The target is a YceI-like domain-containing protein from Chitinophaga. Its binding site is mostly a surface of beta strands, where small residues such as T145, A157 and G158 lie alongside polar ones such as Q124, H155 and Q190.

Target sequence: MRTLTFILTIFCLLAFKAPAPRGVKWVVLNNILVRVSGSTNVNKFSCEIKNYPYRDTLICYQNNGSEIVRLSGKLEMAVFDFDCLDKMMTHDLRETLKANQHPSLRIALLSLQKYPAQNGAPEQLCGNVAIELAGVTKEMSLYLTTTTDDQKMIHMAGSKNIRFSDFGLVPPRKFGGMIRAKDDLVVSFQFNFKVID

The binder is a nanobody, numbered sequentially along its chain rather than by an antibody scheme. It begins as: QVQLQESGGGLVQAGGSLRLSCAASGRIFDILLSGWYRQAPGKERELVATIFMGGVTVYADSVRGRFTIARDNAKNTVYLQMNSLNPEDTAVYYCNAYGPDDDDDGIPSYWGQGTQVTVSS

A model of the two together, with the target as the first chain:
Amino acid sequence: MRTLTFILTIFCLLAFKAPAPRGVKWVVLNNILVRVSGSTNVNKFSCEIKNYPYRDTLICYQNNGSEIVRLSGKLEMAVFDFDCLDKMMTHDLRETLKANQHPSLRIALLSLQKYPAQNGAPEQLCGNVAIELAGVTKEMSLYLTTTTDDQKMIHMAGSKNIRFSDFGLVPPRKFGGMIRAKDDLVVSFQFNFKVID
Amino acid sequence: QVQLQESGGGLVQAGGSLRLSCAASGRIFDILLSGWYRQAPGKERELVATIFMGGVTVYADSVRGRFTIARDNAKNTVYLQMNSLNPEDTAVYYCNAYGPDDDDDGIPSYWGQGTQVTVSS
């Protein structure tokens, strides 16, 4: 009776020590680039965010039997941090993006087709993201180029064609419509992560 | 399409220096990253250095501290400064770049024709 109770207690303790699922942490590094490029009927423009002053972490999960990586966490940037190198154009971008009502651009990296290889050479991966801009969230897939280094850094870059209208936005117009921004935009970006266990 | 043209290769004595250039032309909007690879006879092509659009650099261990990659955005040119060269650096050096996704087929990559670097003892 006492020996069977002791054995049963030991089995219960061993069951409580079963390993929990592990996620790999990606700490977002401060140096980033997010560039929005577009055109008007008369010229081209480019607006950039170059700094990520927050300490955010993405958590990567990978199920047994699947190469697909799922990620949790968000990157949040202030729309007011866009700089178009021209005060009028920067002001017009902020107005067009409704920055006063919707001050945040949010990006969630939802999944990657596989975990980035640890060989230092650039690799192309398909991923899924959710982008929230001006209060509208869109899920989309895109191609990413990734490079890993021997210092547990992941460098990720990509681009995506989007439209103002995809987010319920109206391209800006100036001087009674003499200067009109086109609906099409190219978003280009580079993010850097430090891998922690 | 993006076209890449390397220059600056040649013969140099051990301990010497060379600077390679890679000029990009054509549809050159928003090159995401550029880099240098090298291939010695009888060996596989290996990454030497990478520079991203945001300015982050990555180096192979064999060249770290001796080589410097840099980008001049106004000229759409990427440089590889090679110092303290040794005979094991002898190879054909290739420039590479990754352009923006301009269709649904992914991120295009472009290669130069290569430039010979020969380091004599």
């Amino acid at each position: 009776m006492r020996t069977l109770t002791f054995i049963l207690t030991i089995f219960c303790l061993l069951a409580f020590k079963a390993p929990a699922p592990r996620g790999v942490k990606w700490v977002v590094l401060n140096n980033i680039l997010v560039r929005v490029s577009g055109s008007t009927n008369v010229n081209k423009f480019s607006c950039e965010i170059k700094n990520y002053p927050y300490r955010d972490t993405l958590i990567c999960y990978q199920n047994n039997g699947s190469e697909i990586v799922r990620l949790s966490g968000k990157l949040e940037m202030a729309v007011f941090d866009f700089d178009c190198l021209d005060k009028m154009m920067t002001h017009d971008l902020r107005e067009t993006l409704k920055a006063n009502q919707h001050p945040s651009l949010r990006i969630a990296l939802l999944s990657l087709q596989k975990y980035p290889a640890q060989n230092g050479a650039p690799e192309q991966l398909c991923g899924n993201v959710a982008i929230e801009l001006a209060g509208v969230t869109k899920e989309m897939s895109l191609y990413l180029t990734t490079t890993t280094d021997d210092q547990k850094m992941i460098h990720m870059a990509g681009s995506k064609n989007i439209r103002f209208s995809d987010f319920g936005l109206v391209p800006p117009r100036k001087f009674g419509g003499m200067i009109r921004a086109k609906d099409d935009l190219v978003v280009s970006f580079q993010f850097n992560f430090k891998v922690i266990d | 399409q993006v076209q890449l043209q390397e220059s600056g290769g040649g013969l140099v004595q051990a301990g010497g220096s060379l600077r390679l250039s890679c000029a990009a032309s054509g549809r050159i909007f928003d090159i995401l990253l550029s880099g240098w690879y090298r291939q010695a006879p009888g060996k596989e092509r290996e990454l030497v250095a990478t520079i991203f659009m945001g300015g982050v650099t990555v180096y192979a261990d064999s060249v770290r501290g001796r080589f410097t990659i840099a980008r001049d955005n106004a000229k759409n040119t990427v440089y590889l400064q090679m110092n303290s060269l040794n005979p094991e650096d002898t190879a054909v050096y290739y420039c590479n770049a990754y352009g923006p996704d301009d269709d649904d087929d992914g991120i295009p990559s472009y290669w130069g024709q290569g430039t010979q670097v020969t380091v004599s003892s």

All structures and binding effects here are computed, not measured. Each round tests one mutation on the current lead, the best design so far.

What does D30->E do to the interaction? The binder's D30, in CDR1, hydrogen bonds to target S188. The predicted interaction holds about steady, so the lead stays. The longer glutamate gives up that bond and rests against target V186, which suggests the bond is dispensable.

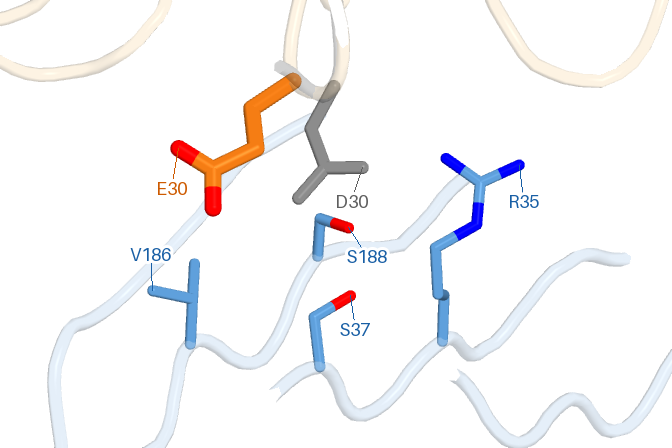
D30->E near target R35, S37, V186 and S188, with the old side chain gray, the new one orange and target residues blue. Only one of the repeated predictions is pictured each time, with dashes for its possible hydrogen bonds; some don't hold up in repeat predictions, and the text doesn't count them.

Is the I107->W variant a stronger binder? In CDR3, I107 lies against target Q124, Y143, L144 and T145, and its backbone hydrogen bonds to Q124. No, it is predicted to be weaker. Tryptophan keeps the backbone bond but moves over to target S159 and V186, while binder D101 loses its backbone bond to S159. The ring is probably too large for isoleucine's niche.

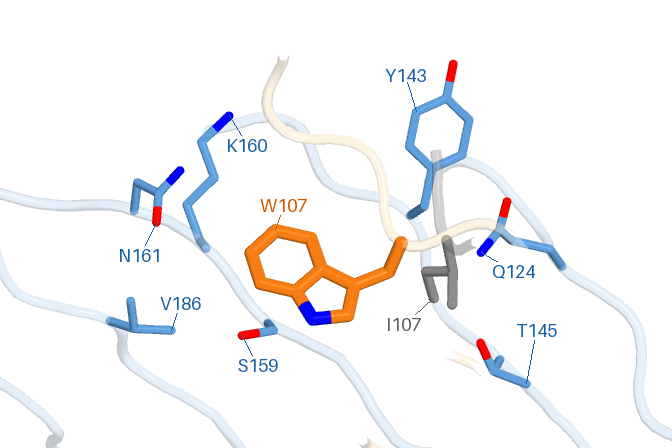
I107->W with target Q124, Y143, T145, S159, K160, N161 and V186.

Would L33->I cost the binder its grip? The binder's L33, in CDR1, touches target T145. Yes, the modelled grip loosens sharply. Isoleucine still meets T145 and adds target P122, but binder L32 leaves target A157 and binder I107 leaves T145. Branching closer to the backbone may unsettle the surrounding fit.

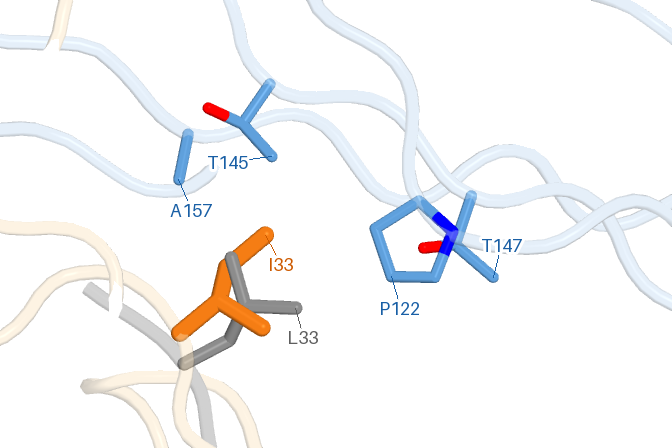
L33->I with target P122, T145, T147 and A157.

Is L33->G favourable for binding? This removes the same leucine from target T145 altogether. It is predicted to be highly unfavourable, and the binder finds no reliable placement on the target. With no contacts to inspect, we can only infer from both substitutions that leucine's bulk and shape matter here.

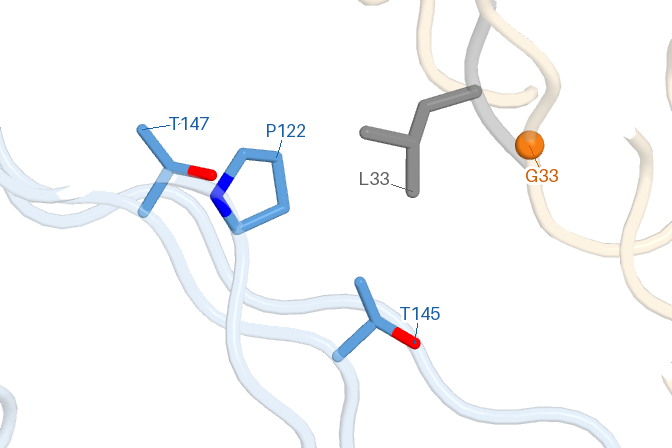
L33->G with target P122, T145 and T147.

Would M53->I strengthen binding? In CDR2, M53 sits against target L33, S188 and F189. Yes, predicted binding gets stronger, and this becomes the current lead. Isoleucine keeps target L33 and trades the other partners for R35. A shorter, stiffer side chain may fit better between that leucine and the arginine's hydrocarbon stem.

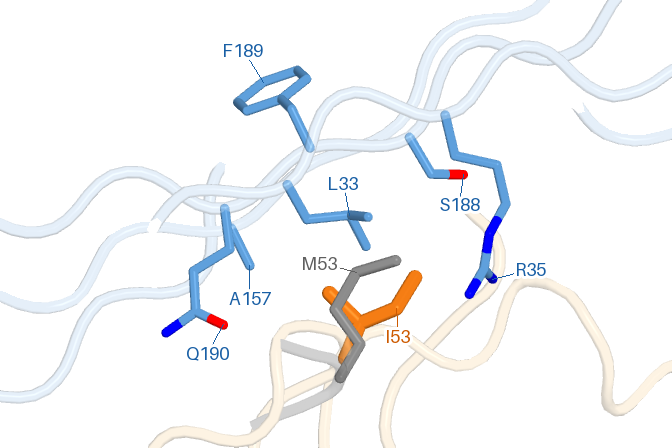
M53->I with target L33, R35, A157, S188, F189 and Q190.

Would the Y98->N variant bind better or worse than the current lead? Y98, in CDR3, only grazes target P122. Better, by the prediction, so N98 joins I53 in the lead. Asparagine makes no lasting contact with the target, so contacts do not explain the gain. Shedding a bulky ring may let the loop settle.

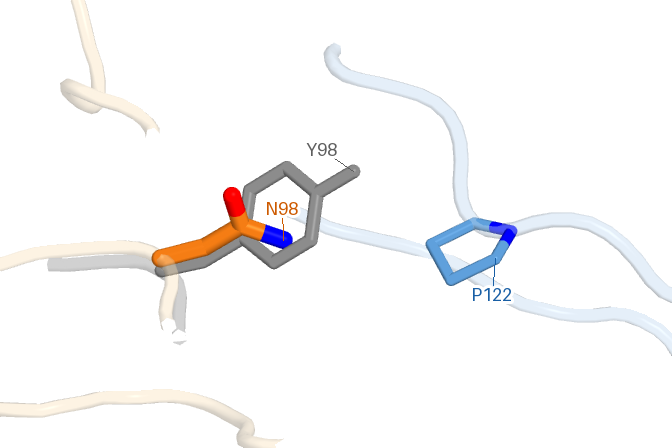
Y98->N with target P122.

How does V56->F affect the interaction? V56, in CDR2, rests on target H155 and Q190. The modelled interaction loosens. Phenylalanine keeps those partners and reaches target N31 and N192, and binder D103 gains a salt bridge to target K160, but binder V58 comes off target T147. The ring may be too bulky for this polar patch.

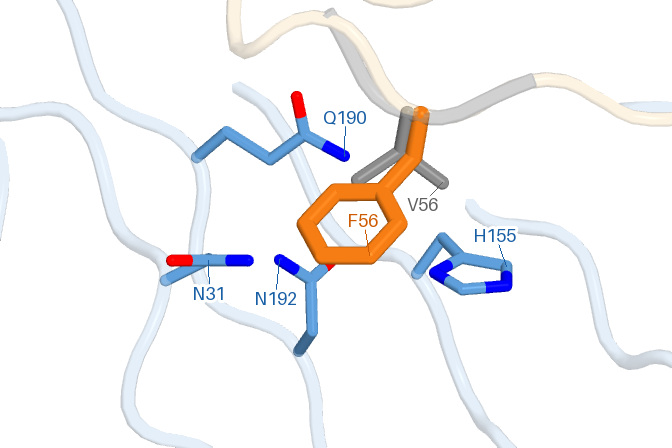
V56->F with target N31, H155, Q190 and N192.

Does F52->W make a stronger binder? F52, also in CDR2, covers target T147, H155, A157 and Q190. Yes, it is predicted to be stronger, and the lead now carries F52->W/M53->I/Y98->N. Tryptophan keeps those contacts and extends to target T145 and T146, although binder L33 leaves T145 and binder V58 leaves T147. The small target side chains here probably leave room for a broader ring.

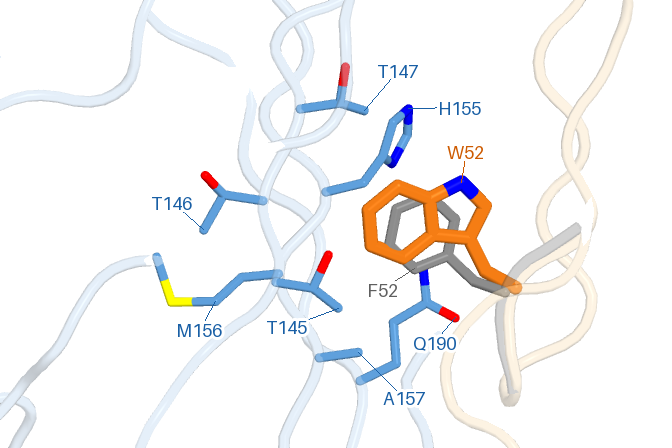
F52->W with target T145, T146, T147, H155, M156, A157 and Q190.

Would V56->D loosen the grip? Here a charge replaces the valine lying on target H155 and Q190. Yes, the predicted grip loosens. Aspartate still touches H155 and hydrogen bonds to target N31, Q190 and N192, but those bonds may not repay the cost of stripping water from a charge. Together with the phenylalanine result, this points to a compact, nonpolar side chain.

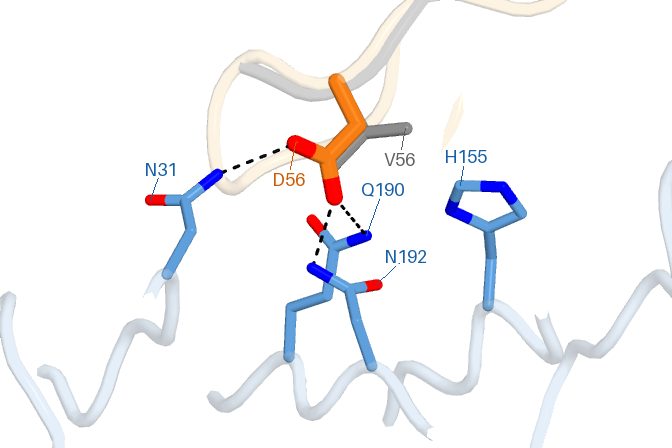
V56->D with target N31, H155, Q190 and N192.

Does G54->N help or hurt binding? G54, in CDR2, hydrogen bonds to target Q190 through its backbone. It hurts predicted binding badly. A side-chain bond to Q190 replaces the backbone one, and over in CDR1, binder F29 loses its hold on target R35. Glycine may allow a close approach or backbone shape that asparagine cannot match.

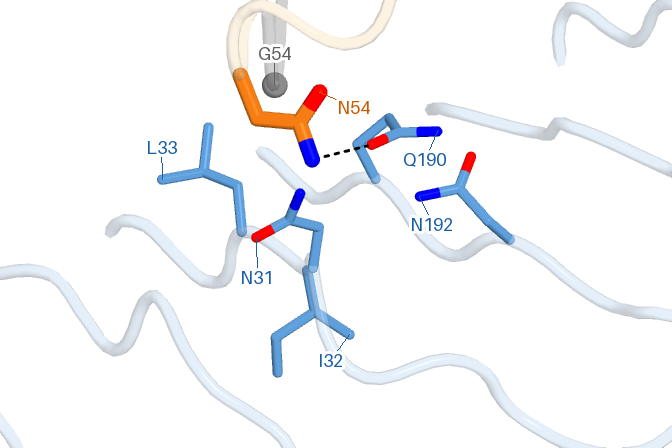
G54->N with target N31, I32, L33, Q190 and N192.

If the binder carried I107->P, would binding get stronger? The isoleucine still spans target Q124, Y143, L144 and T145. No, it is expected to weaken. Proline keeps Y143 and Q124, including the backbone bond, but misses L144 and T145, and binder F29 lets go of target R35. The tight ring probably lacks the reach to cover this patch.

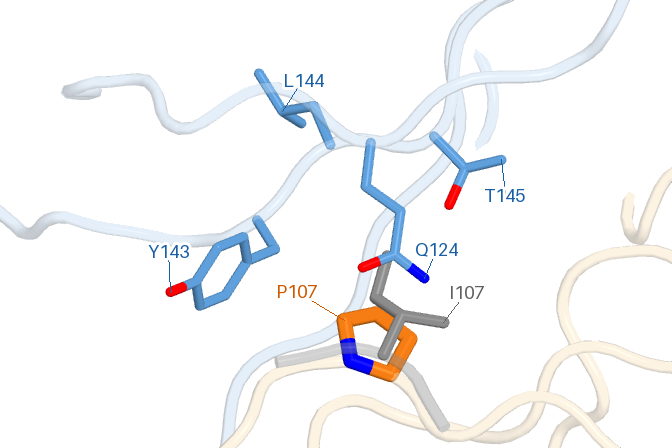
I107->P with target Q124, Y143, L144 and T145.

How would the L32->P variant compare with the current lead? L32, in CDR1, now lies on target T145 and G158. It is predicted to bind worse. Proline shifts to target A157, G158 and S159, while binder W52 loses target Q190 and binder I53 loses target R35. A constrained backbone here may pull CDR2 out of position.

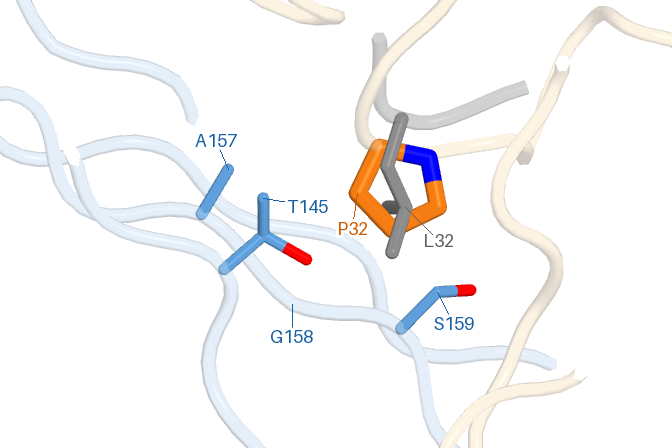
L32->P with target T145, A157, G158 and S159.

What does G54->S do to the interaction? This puts a small polar side chain on the glycine whose backbone bonds to target Q190. The modelled interaction loosens greatly. Serine bonds to Q190 through its side chain and to target N31 through its backbone, while binder F29 leaves target R35 and S46. As with asparagine, the original backbone bond is gone, suggesting that even a small side chain disturbs this spot.

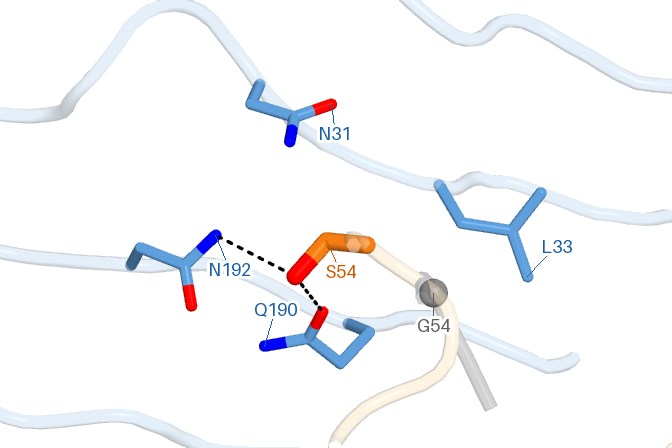
G54->S with target N31, L33, Q190 and N192.

Is the F29->Y variant stronger than the current lead? F29, in CDR1, leans on target R35 and S46, with a backbone bond to R35. No, it is predicted to be about equivalent, and the lead is unchanged. Tyrosine has no stable target contact, but binder D30 picks up target S188 and binder L32 picks up target A157. CDR1 seems to have another, comparable way to sit, so losing F29's contacts probably does not explain the earlier setbacks by itself.

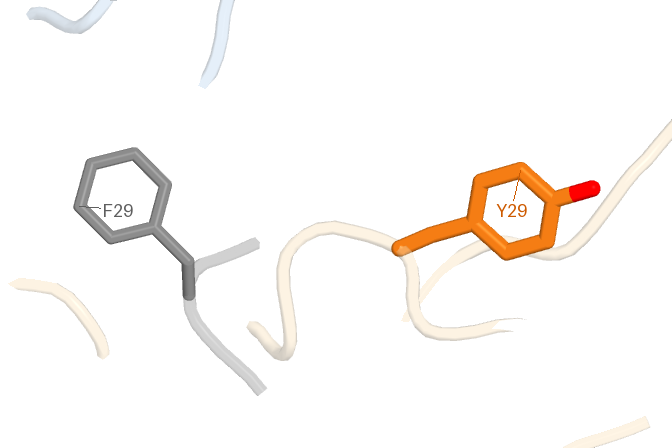
F29->Y, with the old binder laid onto the new pose and no target residue close enough to draw.

Would the binder lose grip with I53->L? I53 nestles against target L33 and R35. Yes, its computed grip slackens. Leucine drops R35 and returns to methionine's partners, target L33, S188 and F189, while binder V56 loses target Q190. All three side chains are hydrophobic, so isoleucine's advantage likely comes from its shape.

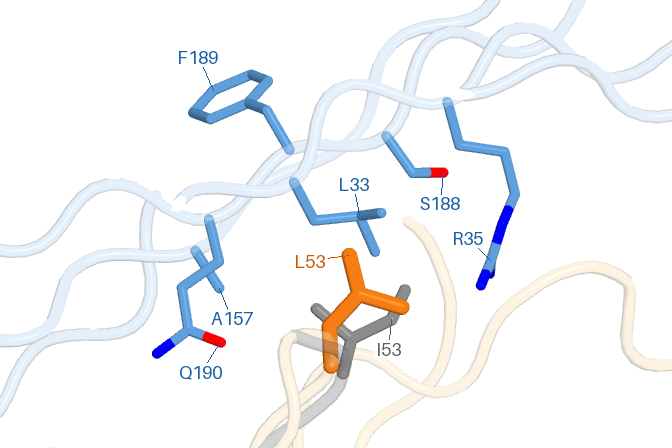
I53->L with target L33, R35, A157, S188, F189 and Q190.

Is I107->T favourable or unfavourable? Threonine is a smaller, polar stand-in for the isoleucine on target Q124, Y143, L144 and T145. The prediction is unfavourable. Only the backbone bond to Q124 survives at this position. Tryptophan, proline and threonine all keep that bond yet lose L144 and T145, so the side chain's fit appears to be what counts.

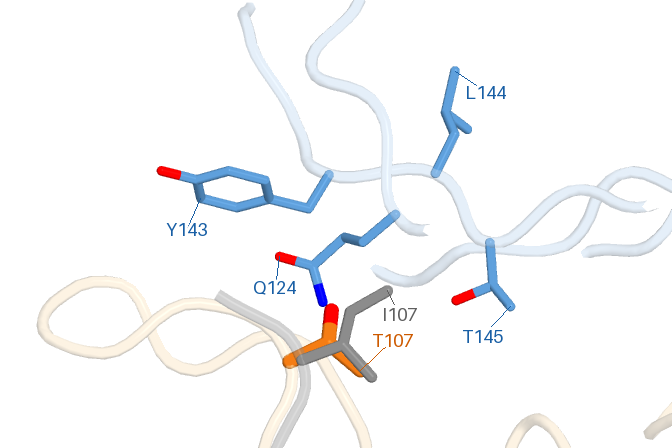
I107->T with target Q124, Y143, L144 and T145.

The best design overall is F52->W/M53->I/Y98->N, which has a confidently modelled interface and is predicted to bind far better than the start. Its sequence is: QVQLQESGGGLVQAGGSLRLSCAASGRIFDILLSGWYRQAPGKERELVATIWIGGVTVYADSVRGRFTIARDNAKNTVYLQMNSLNPEDTAVYYCNANGPDDDDDGIPSYWGQGTQVTVSS

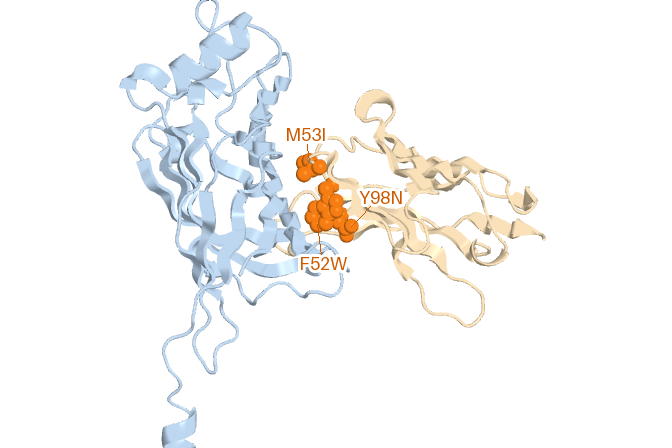
The final complex, with the target pale blue, the binder pale orange and side chains that differ from the start as orange spheres.

For this target, the predictions favor a closely fitted CDR2. That means a broad aromatic at binder position 52 over target T145, T147, H155 and A157, isoleucine at 53 against target L33 and R35, glycine at 54 with its backbone bonded to target Q190, and a compact nonpolar valine at 56. In CDR1 they favor keeping leucine at 32 and especially 33, while 29 and 30 tolerate the conservative swaps tried. In CDR3 they favor isoleucine at 107, along target Q124 and Y143 to T145, and asparagine over tyrosine at 98.

They argue against adding a side chain at binder position 54, bulk or negative charge at 56, proline at 32, and reshaping the side chains at 33 or 107. Extra hydrogen bonds did not rescue the changes at 54 or 56, so shape looks like the better guide on this surface.